# Tuning a nanobody against a DUF374 protein

The starting design is a 122-residue nanobody that sets all three of its binding loops, the CDRs, against helices and loops of a DUF374 domain-containing protein from Alphaproteobacteria.

Target: MIKKILQHEYVQEFIGWMIAFYIKICFNTSLWYMKNDEEIKKILKKNRRIIVIFWHNRLLMAAYCWNYNKPFKMLISSHRDGRIISNAVAYLGIQTIKGSSNKNKISSAKEILNNLRMHNVIGITPDGPRGPKEKIKDGIISLLKKTNATIIPLSYSAKFKFRFNSWDKFIFVTPFNKFVAVWGNAIEYNKRKKIEENLNIIQNELNRVTKLSENLSK

Starting design: EVQLVESGGGLVQAGGSLRLFCAASGFIIFFYNMAWLRQAPGKRREWVAMIRGFGNGSYADSVKDRFTISRDNAKNTVSLQMNSLKPEDTAIYFCAASKKSYSFDPSYYDHWGQGTQVTVSS

Structure prediction before any mutation:
């Protein structure tokens, strides 16, 4: 039992390190273009509470999309392979906040708010952990109401990529590549609009920058 | 033994130029974000420029369009070309390296040089 637990921990840490190393190779052998990053820079100067959203299938290279002078943390679900992702981004210097799967939704929201008050920027995959693929869940609206945060969409794509046969069609990329990351326009929750209308505005902007990143990375 | 050694500092008149060099030994800079930071007397160390991968450098607003960071992975060196120097650029300049995906906070750097003095006279 003790030997099995130690082997499990070492295996997970090693897998996390291997993924982080692969991400580093992909980044350091590739051209990277950042589009519309003046929007995120403008918001950072205003000391607003900022939540970055990106699709779950864009997790692999997400850490390298952040290159700004504020701490960045990712909300990672405890479901499925979230622990492996957390280990990988930790080796890249990205701290994580554990997402509650059930009972502890309130605890996660409080931790997110505390980090936003400390001027940490929080990254969230609004379609995770169970999908459906590229559909924003209602929980993001509740979070915006509680935090009064500004949402800014982010997406990226690469010239050489393929999609795993998974619920999110996870994007895997290669070394020696061309990446384009695109920042969207900042979005505030509008109390005078219906919840569904606010969701659609966020959904459409994240889809827009995702399509743009795909078109520009060809 | 891991080491970063800066060179090229000195005294220069306002409006002049200097080129700083940083030579790394004991590690390969290819896998690192390389940066220049500076510390003026009585002030905190501040970020100046950073280069990640093959991309263009990132710069603090105070030095944008005047400074250029570049790296030579084959020679394991990083340089900082400083043009249109101003008296407020007077500081000790440090080369630094980070394994993290971004490194604007001094606490994120794994390796530091000893620094090289740049003095800009009016």
């Amino acid at each position: 039992m003790i030997k099995k637990i130690l082997q499990h921990e070492y295996v997970q840490e090693f897998i996390g390190w291997m993924i982080a190393f692969y991400i580093k190779i992909c980044f350091n052998t590739s051209l990277w273009y950042m589009k519309n990053d003046e929007e995120i820079k403008k918001i950072l100067k205003k000391n607003r509470r900022i939540i970055v959203i990106f699709w779950h299938n864009r997790l692999l290279m997400a850490a390298y999309c952040w290159n700004y002078n504020k701490p960045f943390k990712m909300l990672i679900s405890s479901h499925r392979d979230g622990r492996i992702i957390s280990n990988a981004v930790a080796y890249l210097g990205i701290q994580t906040i554990k997402g509650s799967s059930n009972k502890n939704k309130i605890s996660s929201a409080k931790e997110i708010l505390n980090n936003l008050r400390m001027h940490n920027v929080i990254g969230i995959t609004p379609d995770g952990p169970r999908g459906p693929k590229e559909k924003i869940k209602d929980g993001i609206i509740s979070l915006l109401k509680k935090t009064n945060a500004t949402i800014i969409p982010l997406s990226y794509s690469a010239k050489f990529k393929f999609r795993f046969n998974s619920w999110d069609k996870f994007i895997f990329v290669t070394p020696f590549n061309k990446f384009v990351a695109v920042w969207g326009n900042a979005i505030e929750y509008n109390k005078r609009k219906k919840i569904e209308e606010n969701l659609n505005i966020i959904q459409n902007e994240l889809n827009r920058v995702t399509k743009l990143s795909e078109n520009l990375s060809k | 033994e891991v080491q970063l050694v800066e060179s090229g500092g000195g005294l220069v008149q306002a409006g002049g130029s200097l080129r700083l060099f940083c030579a790394a030994s004991g590690f390969i800079i290819f896998f690192y974000n390389m940066a220049w930071l500076r510390q003026a007397p009585g002030k905190r160390r501040e970020w100046v420029a950073m280069i990640r991968g093959f991309g263009n450098g990132s710069y603090a607003d105070s030095v944008k369009d005047r400074f250029t960071i570049s790296r030579d992975n084959a020679k394991n060196t990083v340089s900082l070309q400083m043009n249109s120097l101003k008296p407020e650029d007077t500081a000790i300049y440090f080369c630094a390296a980070s394994k993290k995906s971004y490194s604007f906070d001094p606490s994120y750097y794994d390796h530091w040089g000893q620094g090289t003095q740049v003095t800009v006279s009016s």

All structures and outcomes here are computed predictions, untested in the laboratory. Numbering is sequential along each chain rather than following an antibody scheme.

CDR1 rests on target Asn28 and Thr29, while CDR2 reaches target Phe27, Thr29, Tyr64 and Asn67. CDR3 covers target Ala63, Tyr64, the loop from Trp66 to Asn69, Leu92 and Gly93. Each step modifies the reference, meaning the best design so far, and is compared with it.

## Step 1: F30Y

Binder Phe30, in CDR1, lies against target Asn28 and Thr29. Does F30Y reduce the binder's predicted hold?

Result: Yes, greatly. No reliable pose emerges, and the reference stays. Tyrosine adds only a hydroxyl, so this site may lack room or a partner for that polar group.

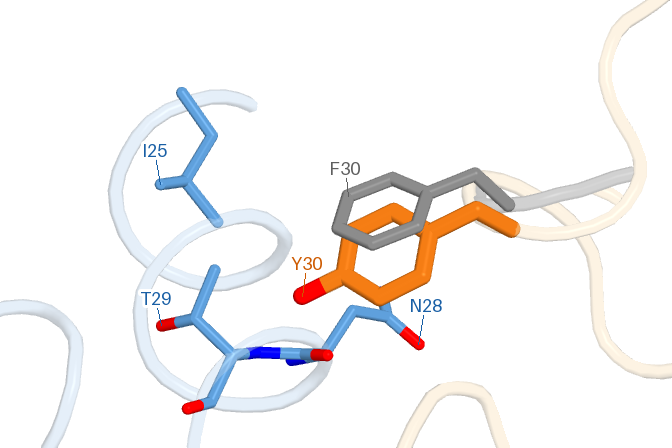
F30Y overlaid on the reference pose, with the old side chain gray, the new one orange, and target Ile25, Asn28 and Thr29 blue. Each close-up shows one of several predicted models, with close polar atoms joined by dashes; the description keeps to bonds found in a majority of the models.

## Step 2: F30N/S101P

Binder Phe30 meets target Asn28 and Thr29. Ser101, in CDR3, nestles against target Ala63 and Tyr64 and hydrogen-bonds to the backbones of Ala63 and Leu92. If the reference acquires F30N/S101P, which way does predicted binding move?

Result: Sharply downward. The binder cannot be placed confidently. Asparagine gives up the ring's packing surface and proline cannot donate a backbone hydrogen bond, so either could be responsible.

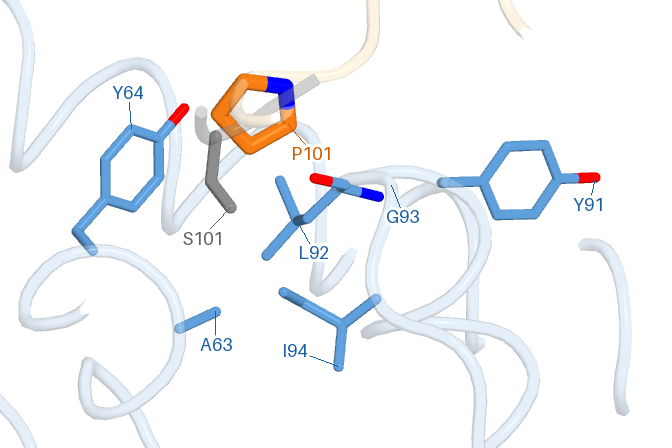
S101P beside target Ala63, Tyr64 and Leu92.

## Step 3: F31M

Binder Phe31, in CDR1, only grazes target Lys24, Ile25 and Asn28. What happens to predicted binding with F31M?

Result: It is roughly unchanged. Flexible Met31 settles more closely against the same helix residues, but the added contact brings no clear advantage. The starting design remains the reference.

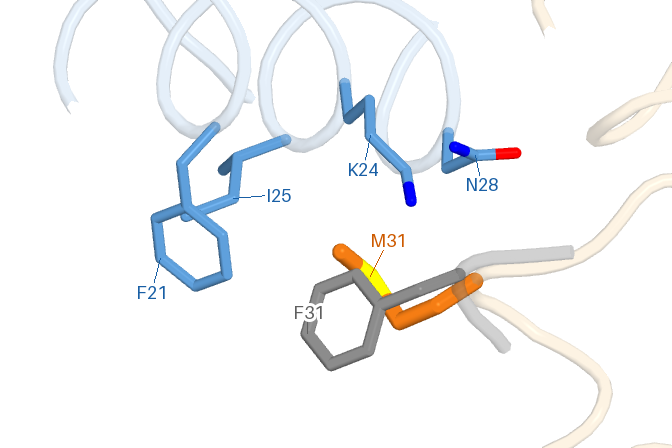
F31M beside target Phe21, Lys24, Ile25 and Asn28.

## Step 4: S58L/S101F

Binder Ser58, in CDR2, hydrogen-bonds to target Asn67, while binder Ser101 fits against target Ala63, Tyr64 and Leu92. Should S58L/S101F be avoided?

Result: Yes, predicted binding drops steeply, leaving no trustworthy pose. Both substitutions replace a small polar side chain with a larger nonpolar one, so lost hydrogen bonds or crowding at either site could explain it.

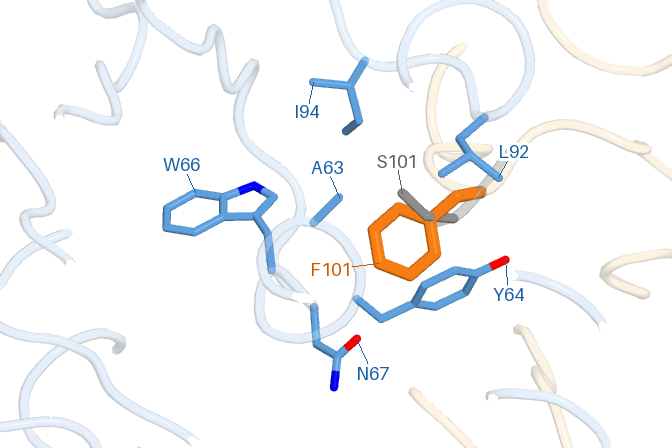
S101F among target Ala63, Tyr64, Trp66 and Leu92.

## Step 5: F31M/S58N

Binder Phe31 skims target Lys24, Ile25 and Asn28, and binder Ser58 bonds to target Asn67. Could F31M/S58N boost predicted affinity?

Result: Yes, it rises, and this variant becomes the reference. Met31 presses against those helix residues, Asn58 keeps the hydrogen bond, and binder Phe54 gains contact with target Ser30 and Leu31. Since F31M alone is neutral, S58N probably makes the difference, by itself or together with Met31. Its longer amide may meet target Asn67 at a better angle.

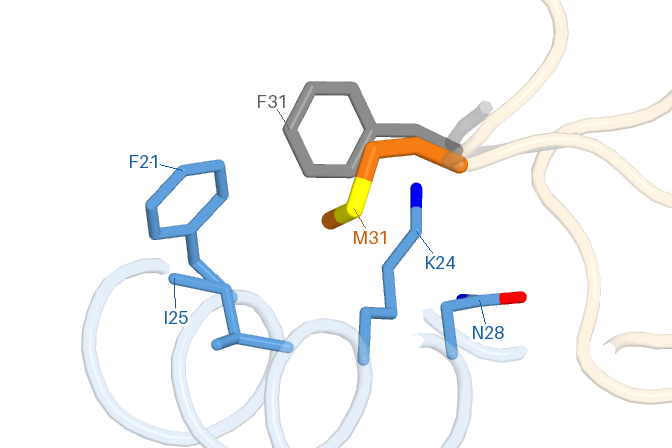
F31M with target Phe21, Lys24, Ile25 and Asn28.

## Step 6: S101Y/F104Q

In CDR3, Ser101 touches target Ala63 and Tyr64 and bonds to the Leu92 backbone, while binder Phe104 lies along target Asn67, Tyr68 and Asn69. Would the S101Y/F104Q variant be expected to lose grip?

Result: Yes, its predicted grip loosens greatly, and its placement is uncertain. Tyrosine may crowd the serine's niche, while glutamine offers the target loop no flat ring. Their effects cannot be separated here.

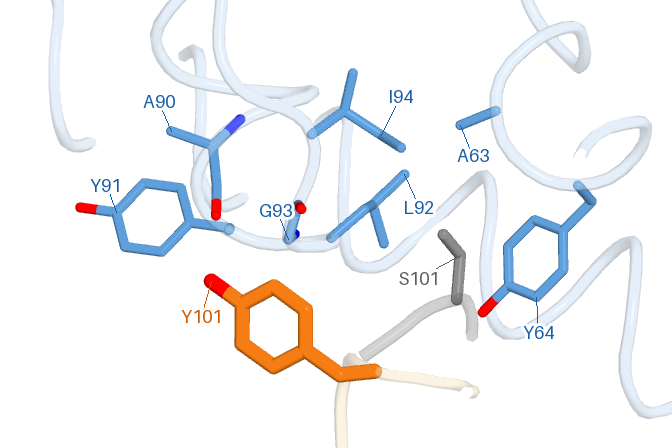
S101Y overlaid on the reference pose near target Ala63, Tyr64, Tyr91 and Leu92.

## Step 7: F54L

Binder Phe54, in CDR2, rests on target Thr29, Ser30 and Leu31. Does F54L weaken the modelled hold?

Result: No, the modelled hold becomes firmer, and F54L is carried forward. Leu54 still meets target Thr29 and Ser30 but gives up Leu31. A smaller nonpolar side chain may sit more comfortably, although the contacts alone do not explain the gain.

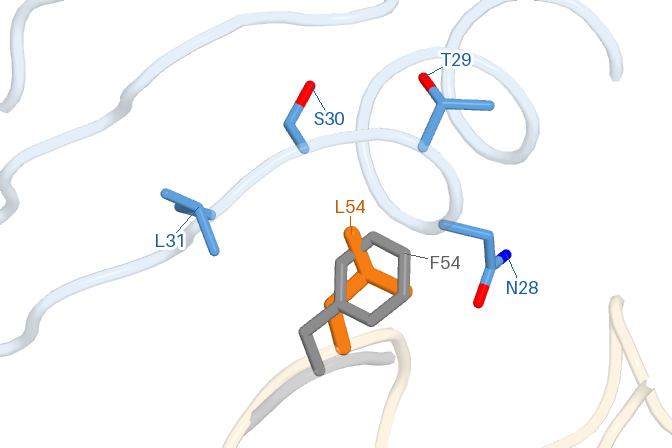
F54L beside target Asn28, Thr29, Ser30 and Leu31.

## Step 8: G53I/S101F

Binder Gly53, in CDR2, lightly brushes target Phe27 and Asn28, and binder Ser101 adjoins target Ala63, Tyr64 and Leu92. Suppose the reference takes on G53I/S101F: where does predicted binding go?

Result: A long way down, with no dependable pose. Branched isoleucine could strain a loop shaped around glycine, and phenylalanine could overfill the serine's site.

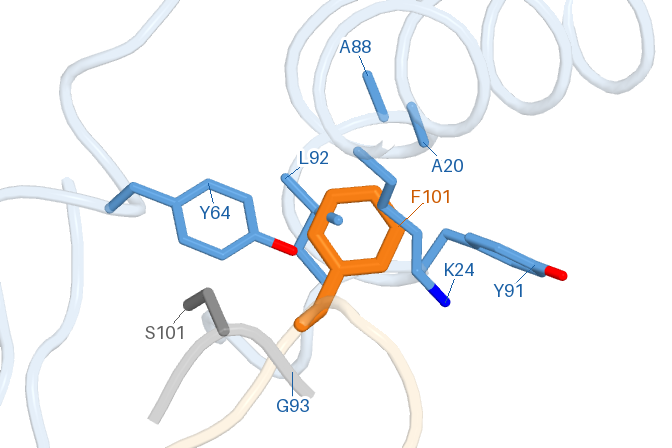
S101F overlaid on the reference pose near target Lys24, Tyr64, Tyr91 and Leu92.

## Step 9: F30H/F104H

Binder Phe30 covers target Asn28 and Thr29, and binder Phe104 covers target Asn67 through Asn69. What does F30H/F104H do to predicted binding?

Result: It gets much weaker, and no convincing complex emerges. Histidine keeps a ring but is smaller and more polar, suggesting that at least one site depends on phenylalanine's nonpolar face.

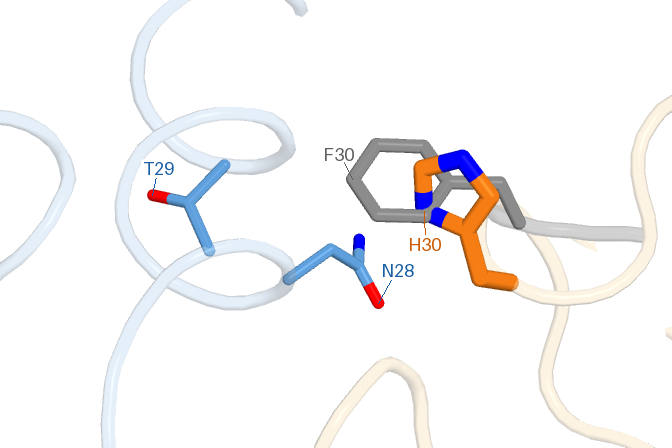
F30H overlaid on the reference pose beside target Asn28 and Thr29.

## Step 10: M50H

Binder Met50, in CDR2, scarcely reaches target Asn67. Is M50H a substitution to avoid?

Result: No, it boosts predicted binding and joins the reference. His50 hydrogen-bonds to target Asn67, as binder Asn58 also does. Giving that amide another polar partner plausibly outweighs a lost contact between binder Tyr102 and target Ile94.

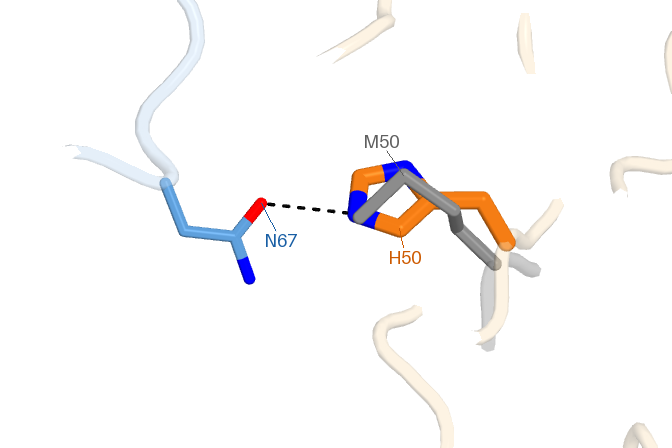
M50H beside target Asn67.

## Step 11: M31G/G53A

Binder Met31 now leans on target Phe21, Lys24 and Ile25, while binder Gly53 just reaches target Phe27 and Asn28. Could M31G/G53A raise predicted affinity?

Result: No, it falls sharply, and the binder finds no reliable position. Glycine removes the side chain that lay along the helix, a likely cost, though alanine's added methyl may also interfere.

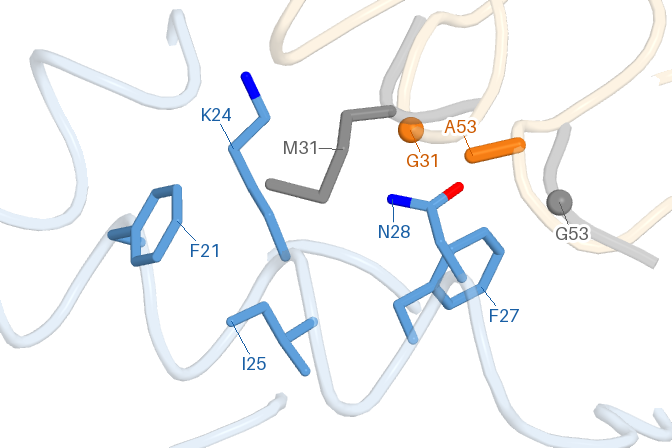
M31G/G53A overlaid on the reference pose with target Phe21, Lys24, Ile25, Phe27 and Asn28.

## Step 12: K100Y/S101Y

Binder Lys100, in CDR3, lies over target Leu92 and Gly93, and neighbouring Ser101 meets target Ala63, Tyr64 and Leu92. Would K100Y/S101Y loosen the modelled grip?

Result: Yes, by a wide margin. Tyr100 keeps the lysine's contacts, and Tyr101 extends to target Trp66, Gly93 and Ile94. It also bonds to the backbone of target Phe72, while binder Tyr102 loses that bond. Elsewhere, binder Lys64 approaches the like-charged target Lys41. These rearrangements may cost more than the new contacts return, but neither substitution is isolated.

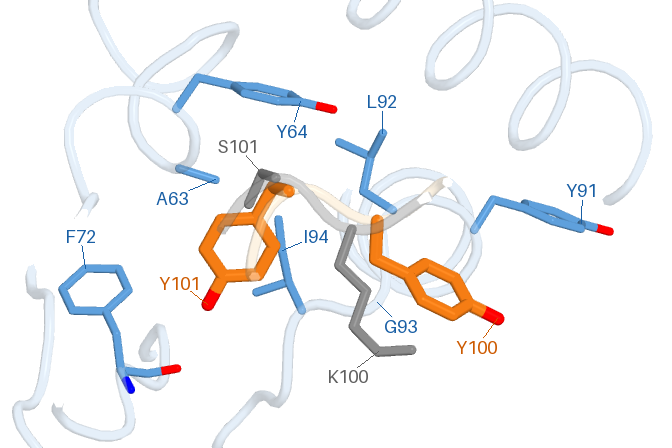
K100Y/S101Y among target Ala63, Tyr64, Phe72, Leu92 and Gly93.

## Step 13: M31N

Binder Met31 sits against target Phe21, Lys24 and Ile25. Does M31N lessen the predicted hold?

Result: Yes, severely, and the pose becomes uncertain. Short, polar asparagine probably suits this largely nonpolar patch poorly. That reading also fits the similar performance of phenylalanine and methionine, and the decline of the variant carrying glycine.

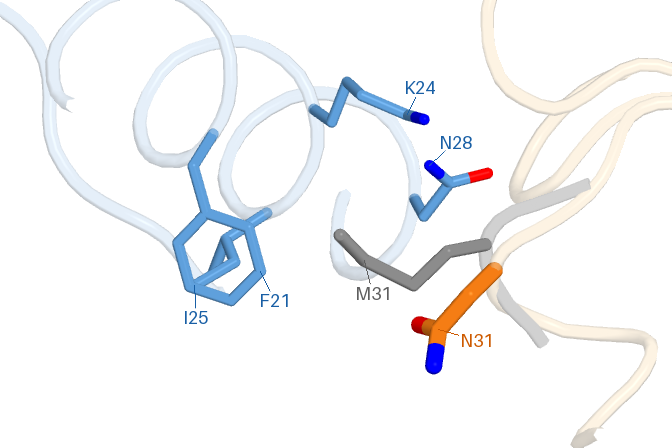
M31N overlaid on the reference pose beside target Phe21, Lys24, Ile25 and Asn28.

## Step 14: K100V/Y102Q

Binder Lys100 touches target Leu92 and Gly93. Tyr102, also in CDR3, rests against target Trp66 and bonds to the Phe72 backbone. With K100V/Y102Q, which direction does predicted binding take?

Result: Downward. Val100 preserves the lysine's contacts, but Gln102 trades the tyrosine's for contact with target Ile94, and binder Ser101 slips off target Ala63. The contacts point toward the missing tyrosine, although valine may contribute.

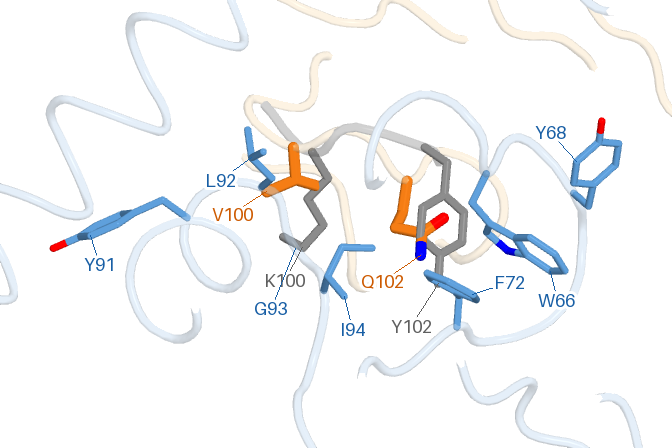
K100V/Y102Q near target Trp66, Phe72, Leu92, Gly93 and Ile94.

## Step 15: M31Q/Y102I

Binder Met31 contacts target Phe21, Lys24 and Ile25, while binder Tyr102 engages target Trp66 and Phe72. How does predicted binding respond to M31Q/Y102I?

Result: It becomes far weaker, with no credible pose. Glutamine brings polarity to the helix patch, and isoleucine lacks tyrosine's ring and hydroxyl. Either change could account for the loss.

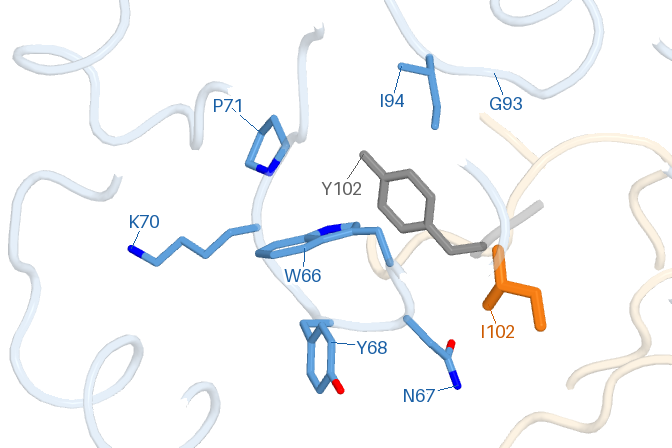
Y102I near target Trp66, Tyr68, Pro71 and Ile94.

## What this target wants

The best design is the reference from step 10, carrying F31M/M50H/F54L/S58N. It is predicted to bind far better than the start, with a confidently modelled interface.

Final design: EVQLVESGGGLVQAGGSLRLFCAASGFIIFMYNMAWLRQAPGKRREWVAHIRGLGNGNYADSVKDRFTISRDNAKNTVSLQMNSLKPEDTAIYFCAASKKSYSFDPSYYDHWGQGTQVTVSS

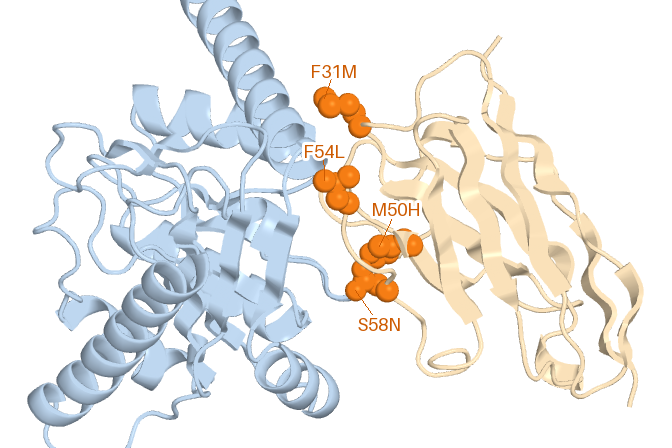
The final complex, with the target pale blue, the binder pale orange and the side chains that differ from the start as orange spheres.

Along the target helix from Phe21 to Thr29, the predictions favor nonpolar binder side chains: phenylalanine at 30, where even tyrosine fares badly, and methionine or phenylalanine at 31. Nearby, leucine outperforms phenylalanine at binder position 54. Around target Asn67, they favor hydrogen-bonding partners, supplied by binder His50 and Asn58. Binder Arg52 and Lys99 also take part in the interface, but no step varies them.

In CDR3, the predictions favor keeping Lys100 and small Ser101 beside target Leu92, with aromatic binder Tyr102 and Phe104 along the target loop from Trp66 to Phe72. They argue against polar replacements at binder positions 30 and 31. More tentatively, because these changes occur only in pairs, they discourage proline or bulky rings at 101, replacing the aromatics at 102 and 104, and enlarging Gly53.